Side-chain substitutions in a nanobody against a DUF3572 family protein

A helical surface that mixes charged and nonpolar side chains poses a problem of balance. A binder has to displace water from it, and any polar group buried in the process needs a new partner. The site considered here, on a DUF3572 family protein from Labrys, was such a surface, and variants of a nanobody (VHH) were ranked against it. Binding was never measured; all structures and outcomes came from computational prediction.

The target sequence was: MFRQTAGQAAQKQRAEEIATSALGFIAADEDRLNGFFTATGLSPDEIRSAAAKPGFLASVLQHVLSDEESAASFAAENGLSPEDLQRTAFQLGIRWD

The starting nanobody sequence was: QWQLVESGGGLVQAGGSLRLSCTASGFTVSDYVVGWYRQTAGNEREWVAFIWENGITIYADSVKGRFTISRDNAKNTVYLQMNSLKPEDTAVYYCATIFRRGSLWRIYWGQGTPVTVSS

Predicted complex (target, then binder):
């Protein structure tokens, strides 16, 4: 079915764009930046070399969403509803309660 | 002794273009992640675009396709080419670099250059 495949590709692309915004969100603040590296154990080389890779971006978004205050601030800054975040998490394979 | 100096800001009509420059001294821009951020009155700074040491770039959704970050290593300068400007792009634009000090990551900020986009 052409339309369902195209619709899923568009949703996946949107989810990746949202995850890219999460990378920018943590990089805009020293506490967020250091919290990300401490919590995930990811190296700076991984952020640099994997910026476009979906697996890396999903881990960034998962980190932002793992803290209720971070998730709320991120959503507000980017105009995202809880439905937008749930859809994004689904598309990227992220568990988000 | 590090310094980041932004320039190129000003007043421009909607649909116009500006090129911002960020010239560094005390360090080499190609050794670090360098980014552009912007801030409107009463709001937090938001990221706009980053360029990594290896030249990989990323952009915020709100500027993708309109803004381009680039680097001239000979001039130790990072640029932000801003095209198709909108009134909502009005902000103070900051250059910044992300670096490591000991076990901590830090952000070193420039002074900012104001951009006003009139309707």
């Amino acid at each position: 079915m052409f339309r369902q495949t195209a619709g899923q590709a568009a949703q996946k692309q949107r989810a990746e764009e949202i995850a890219t915004s999460a990378l920018g969100f943590i990089a805009a603040d020293e506490d967020r930046l250091n919290g990300f590296f401490t919590a995930t154990g990811l190296s700076p080389d991984e952020i640099r070399s994997a910026a476009a890779k979906p697996g890396f971006l999903a881990s960034v978004l998962q980190h932002v969403l793992s803290d209720e205050e971070s998730a709320a601030s991120f959503a507000a800054e980017n105009g995202l509803s809880p439905e937008d975040l749930q859809r994004t998490a689904f598309q990227l394979g992220i568990r988000w309660d | 002794q590090w310094q980041l100096v932004e320039s190129g800001g000003g007043l421009v009509q909607a649909g116009g273009s500006l090129r911002l420059s960020c010239t560094a001294s005390g360090f080499t821009v190609s050794d670090y992640v360098v980014g552009w951020y912007r801030q409107t009155a009463g709001n937090e700074r938001e990221w706009v675009a980053f360029i990594w040491e290896n030249g990989i770039t990323i952009y915020a959704d709100s500027v993708k396709g309109r803004f381009t970050i680039s680097r001239d290593n000979a001039k130790n300068t990072v640029y932000l080419q801003m095209n198709s400007l909108k009134p909502e792009d009005t902000a103070v634009y900051y250059c910044a670099t992300i670096f490591r000090r000991g076990s901590l990551w830090r952000i070193y900020w420039g002074q900012g250059t104001p951009v006003t986009v009139s309707s």

Residues were numbered sequentially along each chain, without an antibody numbering scheme. The nanobody met the target with its CDR2 and CDR3 loops and part of its framework. Each step made one substitution in the parent sequence, meaning the best design up to that point.

The first step was I107T in CDR3. The isoleucine lay against target D29 and E30 and made a backbone hydrogen bond to E30. The predicted outlook for binding was strongly negative. The variant could not be placed reliably on the target, and I107 stayed. Threonine is branched like isoleucine but smaller and more polar, so the nonpolar bulk probably mattered.

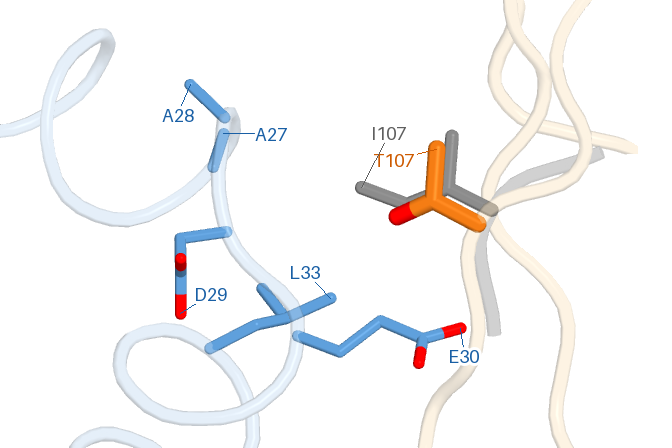
I107T is shown with the old side chain in gray, the new one in orange, and target A27, A28, D29, E30 and L33 in blue. In every panel, a dashed line is a polar contact in that particular model; the description keeps to bonds found in a majority of the models.

The second step, E53Y, replaced a CDR2 glutamate that rested on target R48 and formed a salt bridge with it. A loss in affinity was predicted relative to the parent sequence, which was kept. No dependable binding geometry emerged. A plausible reading was that an aromatic ring here could not make up for the missing charge pair.

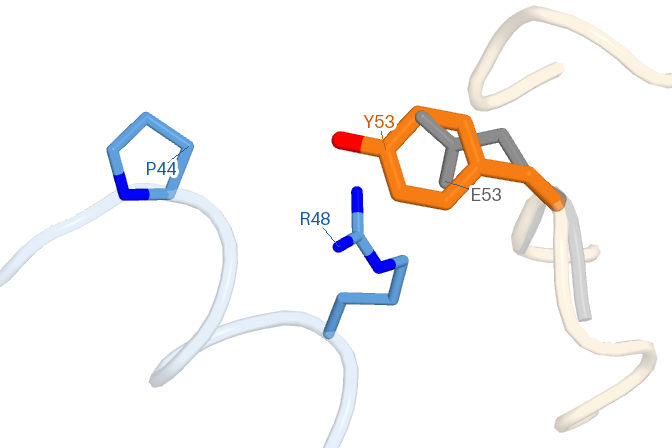
E53Y is shown near target P44 and R48, with the variant laid onto the earlier design's pose.

The third step was W105N. This CDR3 tryptophan contacted target L33, F37 and P44, with a backbone hydrogen bond to target N34. The parent sequence was expected to remain the better binder. The variant's position on the target was uncertain, but a small polar amide seemed a poor replacement for a broad ring on a nonpolar patch.

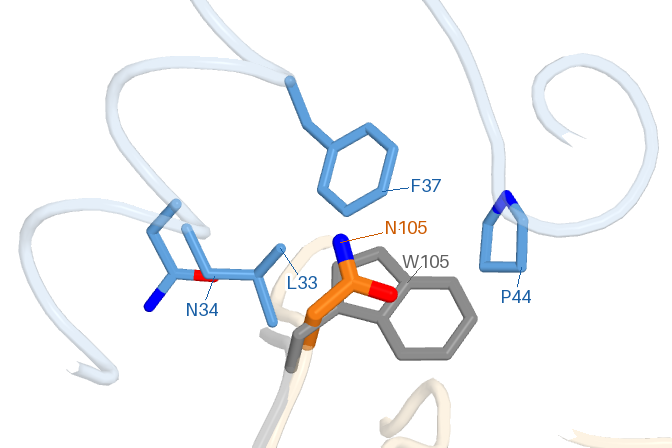
W105N is shown with target L33, N34, F37 and P44.

The fourth step, W105T, exchanged the same tryptophan on that patch for threonine. It left the nanobody a weaker binder in the prediction and was set aside. Again there was no well-defined complex. Threonine offered a methyl group, but presumably too little surface to span target L33, F37 and P44.

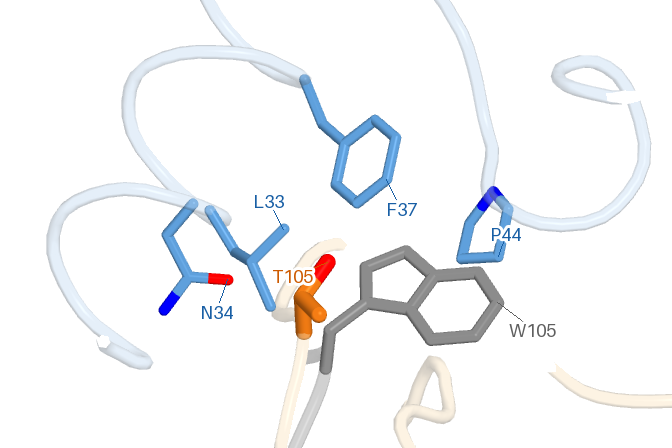
W105T is shown with target L33, N34, F37 and P44.

In the fifth step, N54V replaced a CDR2 asparagine that only grazed target R48. The substitution was predicted to harm binding, so N54 remained. The variant had no reliable placement, which so marginal an original contact did not explain. The position may have preferred a polar residue, or the loop may have accommodated valine's branching poorly.

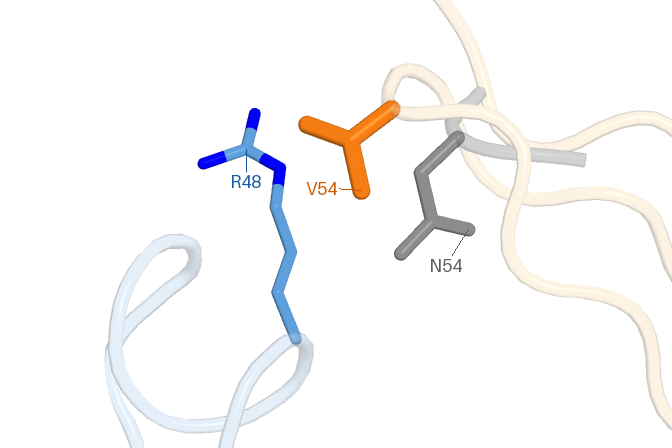
N54V is shown beside target R48.

The sixth step, I58T, altered a CDR2 isoleucine that lay against target L23. Relative to the parent sequence, the variant was computed to be a poorer binder and was dropped. Its bound arrangement was unresolved. Shortening the side chain and adding a hydroxyl probably weakened the hydrophobic contact with the leucine.

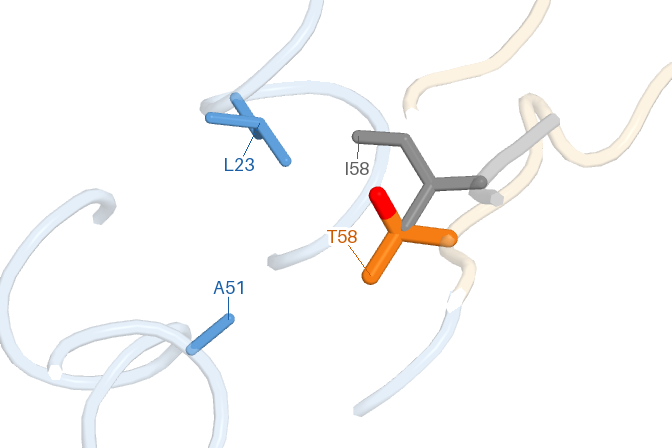
I58T is shown with target L23 and A51.

The seventh step was L104V, at a CDR3 leucine that brushed target N34. The predicted effect on binding was roughly neutral, and the parent sequence was retained. Valine touched N34 just as lightly. Elsewhere, binder W105 gained packing against target N34 and binder I107 against target L33, while the salt bridges from binder E44 to target R32 and from binder D61 to target R14 disappeared. These shifts may have offset one another.

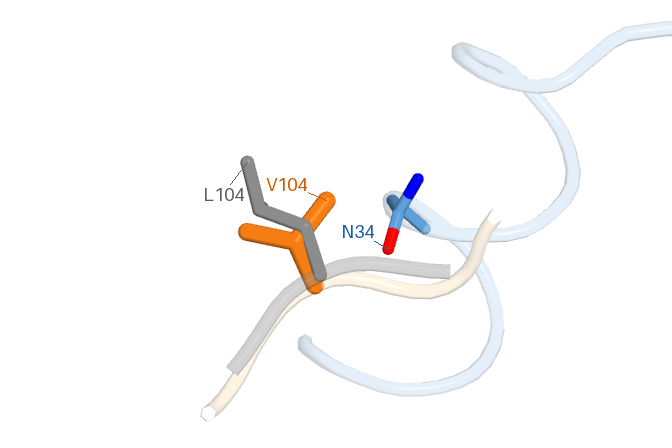
L104V is shown beside target N34.

The eighth step, R106Y, removed a CDR3 arginine that formed a salt bridge with target E30. The variant showed a predicted gain in affinity and became the parent sequence. Tyrosine packed against E30, and new contacts appeared between binder F50 and target L23 and between binder I107 and target L33. An exposed salt bridge often contributes little, because both charges are already well solvated. The ring may have gained more by covering the glutamate's methylene groups and helping nearby residues settle.

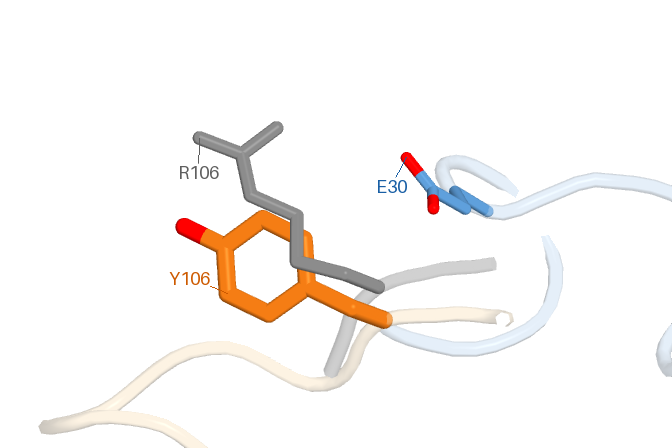
R106Y is shown beside target E30.

The ninth step was R100S, at a CDR3 arginine that leaned on target P44. The parent sequence was predicted to be the better binder and was kept. Serine still reached P44, so the identity of the partner did not explain the difference, although the shorter side chain may have covered less of the proline.

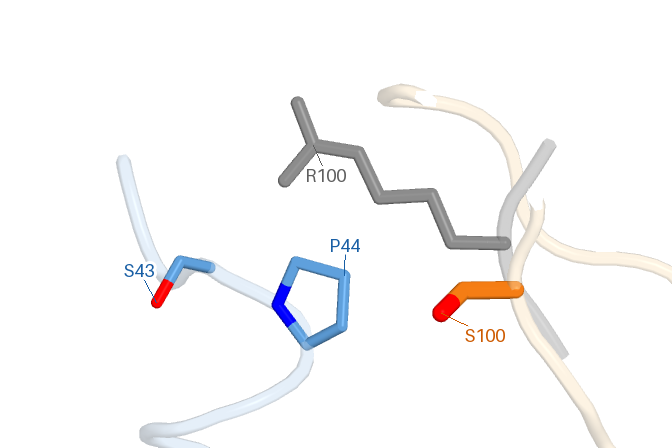
R100S is shown with target S43 and P44.

The tenth step, S103K, changed a CDR3 serine at the very edge of contact with target N34. It left the nanobody a much weaker binder in the model and was not adopted. No trustworthy complex was obtained, and the serine's faint contact offered no explanation. A long, charged side chain might have disturbed the loop that presented binder W105 and I107.

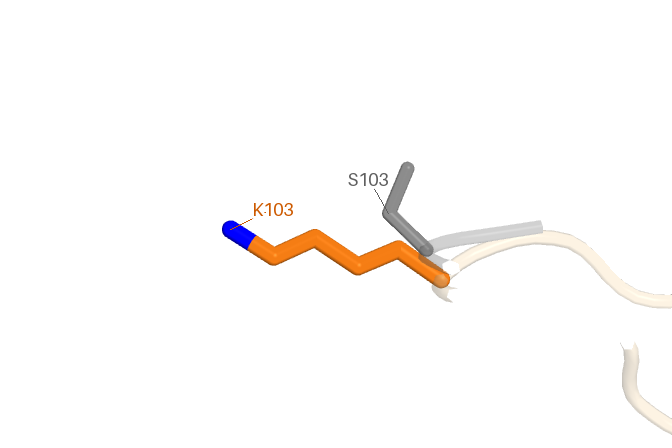
S103K is shown with no target residue close enough to be drawn.

In the eleventh step, R100Y put tyrosine in place of the arginine resting on target P44. This was predicted to benefit binding, and Y100 joined Y106 in the parent sequence. The partner was still P44. Aromatic faces often stack well on proline rings, so a better-matched surface could account for the order at this position, with tyrosine above arginine and serine below it.

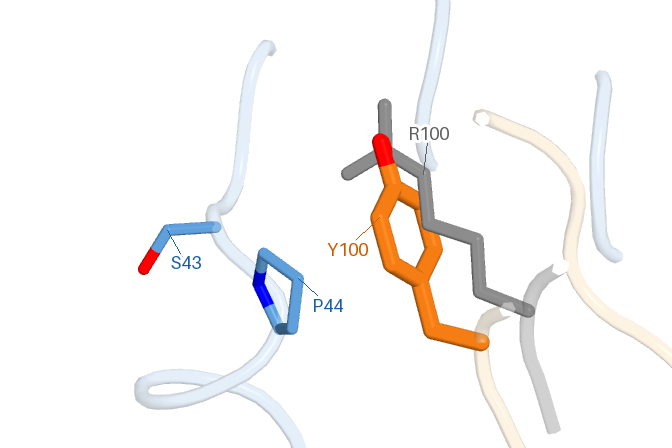
R100Y is shown with target S43 and P44.

The twelfth step was N54D, at an asparagine that now made only glancing contact with target A52. The substitution made the nanobody a better predicted binder than the parent sequence and was carried forward. Aspartate packed against target R48 and formed a salt bridge with it. Binder I56 also came against R48, while binder I58 gained contacts with target T20 and L57. Aspartate is nearly the same shape as asparagine, so the negative charge, which valine had also lacked, was the likely source of the gain.

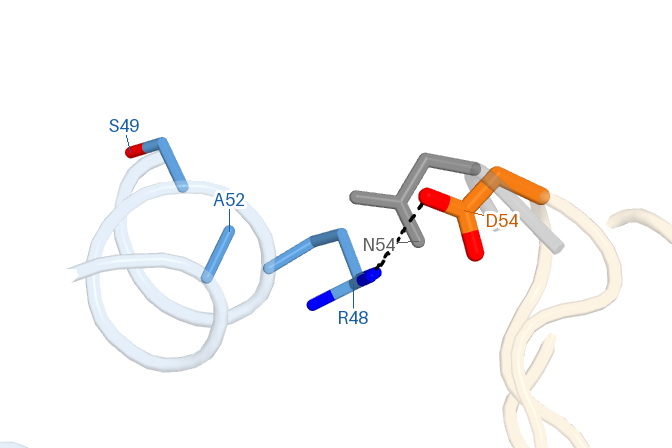
N54D is shown with target R48, S49 and A52.

The thirteenth step was W105F. In this parent sequence, the tryptophan touched target L33, F37, P44 and I47 and kept its backbone hydrogen bond to N34. The computed outlook was about neutral, and W105 was retained. Phenylalanine preserved all of these interactions. Set beside the asparagine and threonine variants, this suggested that the patch needed a large nonpolar ring but had no special requirement for the indole NH.

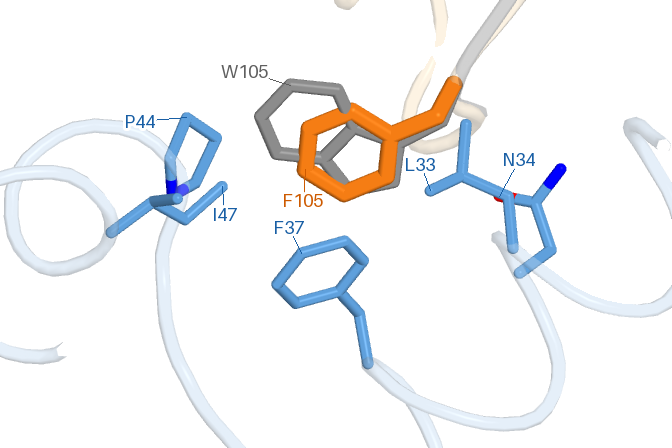
W105F is shown with target L33, N34, F37, P44 and I47.

The fourteenth step, I107A, shortened the isoleucine that now lay along target A28, D29 and E30, with its backbone hydrogen bond to E30. A large loss in affinity was predicted, and the parent sequence stood. The variant found no convincing position on the target. Because alanine adds no polar group, the result suggested that losing bulk was damaging in itself.

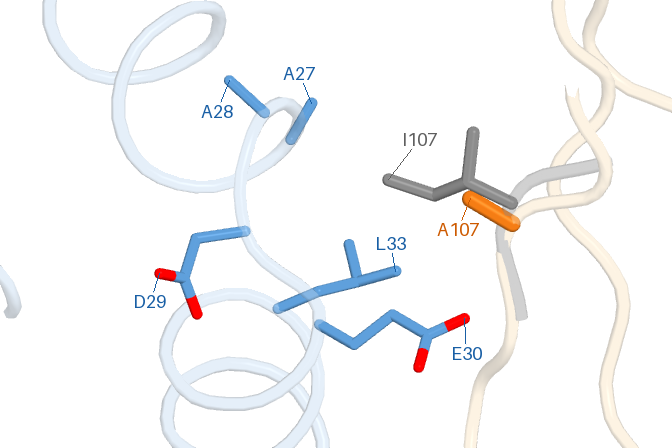
I107A is shown with target A27, A28, D29, E30 and L33.

The fifteenth step, I107E, put glutamate in place of the same isoleucine beside target A28, D29 and E30. The parent sequence was expected to be by far the better binder and was kept. The variant's binding mode could not be established. Glutamate had ample length, but probably brought an unwelcome negative charge toward the two acidic residues. Like threonine and alanine, it lacked isoleucine's hydrocarbon surface.

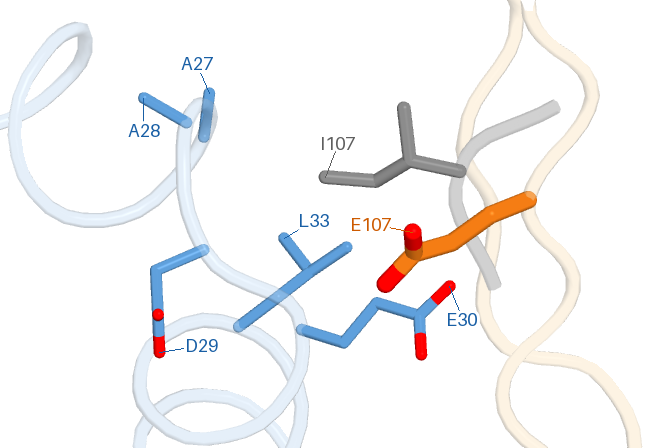
I107E is shown near target A27, A28, D29, E30 and L33, with the variant laid onto the earlier design's pose.

In the sixteenth step, W105E replaced the tryptophan covering target L33, F37, P44 and I47. It left a far weaker predicted binder and was discarded. No reliable complex was available to inspect. Stripping water from a carboxylate is costly, and these nonpolar side chains presumably offered nothing to repay that cost.

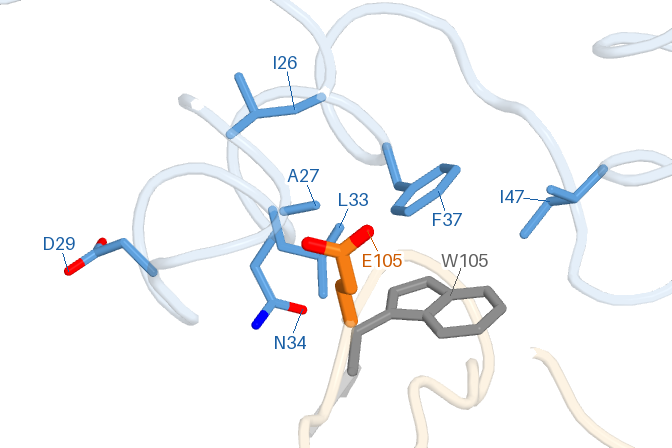
W105E is shown near target residues including L33, N34, F37 and I47, with the variant laid onto the earlier design's pose.

The seventeenth step, W105K, placed a positive charge where the tryptophan met the same patch. It was predicted to be very harmful to binding, and W105 again stayed. The docking of this variant was also uncertain. Since both charges fared badly, the likely causes were loss of the ring and burial of a charge of either sign.

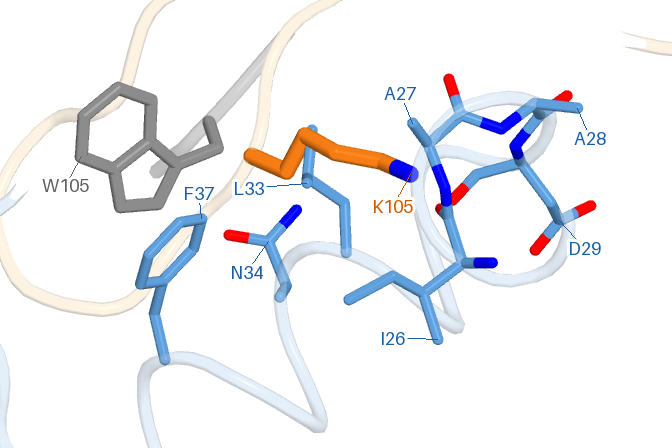
W105K is shown near target residues including L33, N34 and F37, with the variant laid onto the earlier design's pose.

The eighteenth step was W52F, at a CDR2 tryptophan that spanned target I47, R48 and A51. Relative to the parent sequence, it gave a poorer binder in the prediction and was not kept. Phenylalanine retained only the contact with R48, and binder I58 lost its packing against target T20 and L57. In contrast to position 105, this position appeared to need the full reach of the indole.

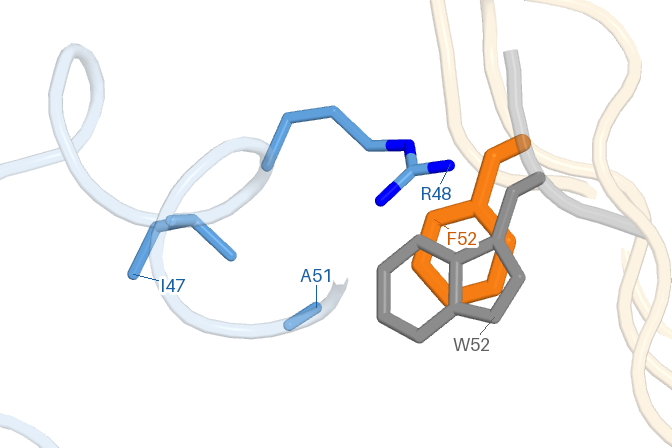
W52F is shown with target I47, R48 and A51.

The nineteenth step, D54S, replaced the aspartate that packed and paired with target R48. The predicted outlook was negative, so D54 remained. Serine made no persistent contact with the target. Binder E53 came against R48, binder I56 shifted from R48 to target A52, and binder I58 traded target L57 for L23. The salt bridge from binder E44 to target R32 was also lost. Together with asparagine and valine, serine suggested that polarity alone could not match a carboxylate here.

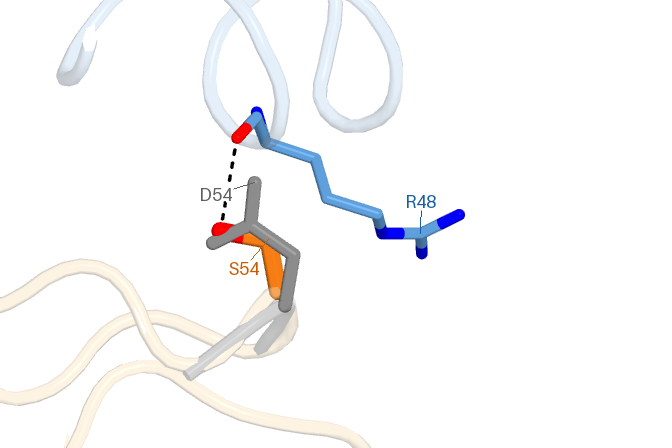
D54S is shown beside target R48, with the old binder laid onto the new pose.

The best design overall carried R106Y, R100Y and N54D. Its interface was modelled with confidence, and it was predicted to bind far better than the starting nanobody.

Its sequence was: QWQLVESGGGLVQAGGSLRLSCTASGFTVSDYVVGWYRQTAGNEREWVAFIWEDGITIYADSVKGRFTISRDNAKNTVYLQMNSLKPEDTAVYYCATIFYRGSLWYIYWGQGTPVTVSS

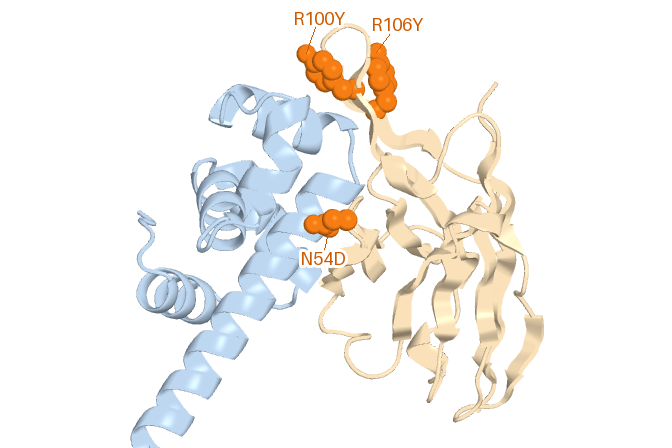
The whole final complex is shown with the target in pale blue, the binder in pale orange, and the side chains that differ from the start as orange spheres.

Taken together, the predictions favored a binder with substantial nonpolar and aromatic side chains in CDR3. Position 105 needed tryptophan or phenylalanine over target L33, F37, P44 and I47, and position 107 did best with isoleucine along target A28, D29 and E30. Both positions also made backbone hydrogen bonds to the target. Tyrosine was preferred to arginine at position 100, against target P44, and at position 106, against target E30.

In CDR2, the predictions favored tryptophan at position 52 across target I47, R48 and A51, aspartate at 54 to pair with R48, and isoleucine at 58 against target T20 and L57. Glutamate was preferred to tyrosine at 53, although its initial salt bridge was absent from the final interface. Binder Y37, W47 and F50 covered the helix running from target T20 to A28, and binder E44 and D61 paired with target R32 and R14, respectively, but these positions were never varied.

The changes to avoid, by these predictions, were small or charged residues at 105 and 107, smaller side chains at 52 and 58, serine at 100, lysine at 103, and loss of the negative charge at 54. Salt bridges had to be judged individually, since the favored design gained one at target R48 and gave up another for aromatic packing at target E30.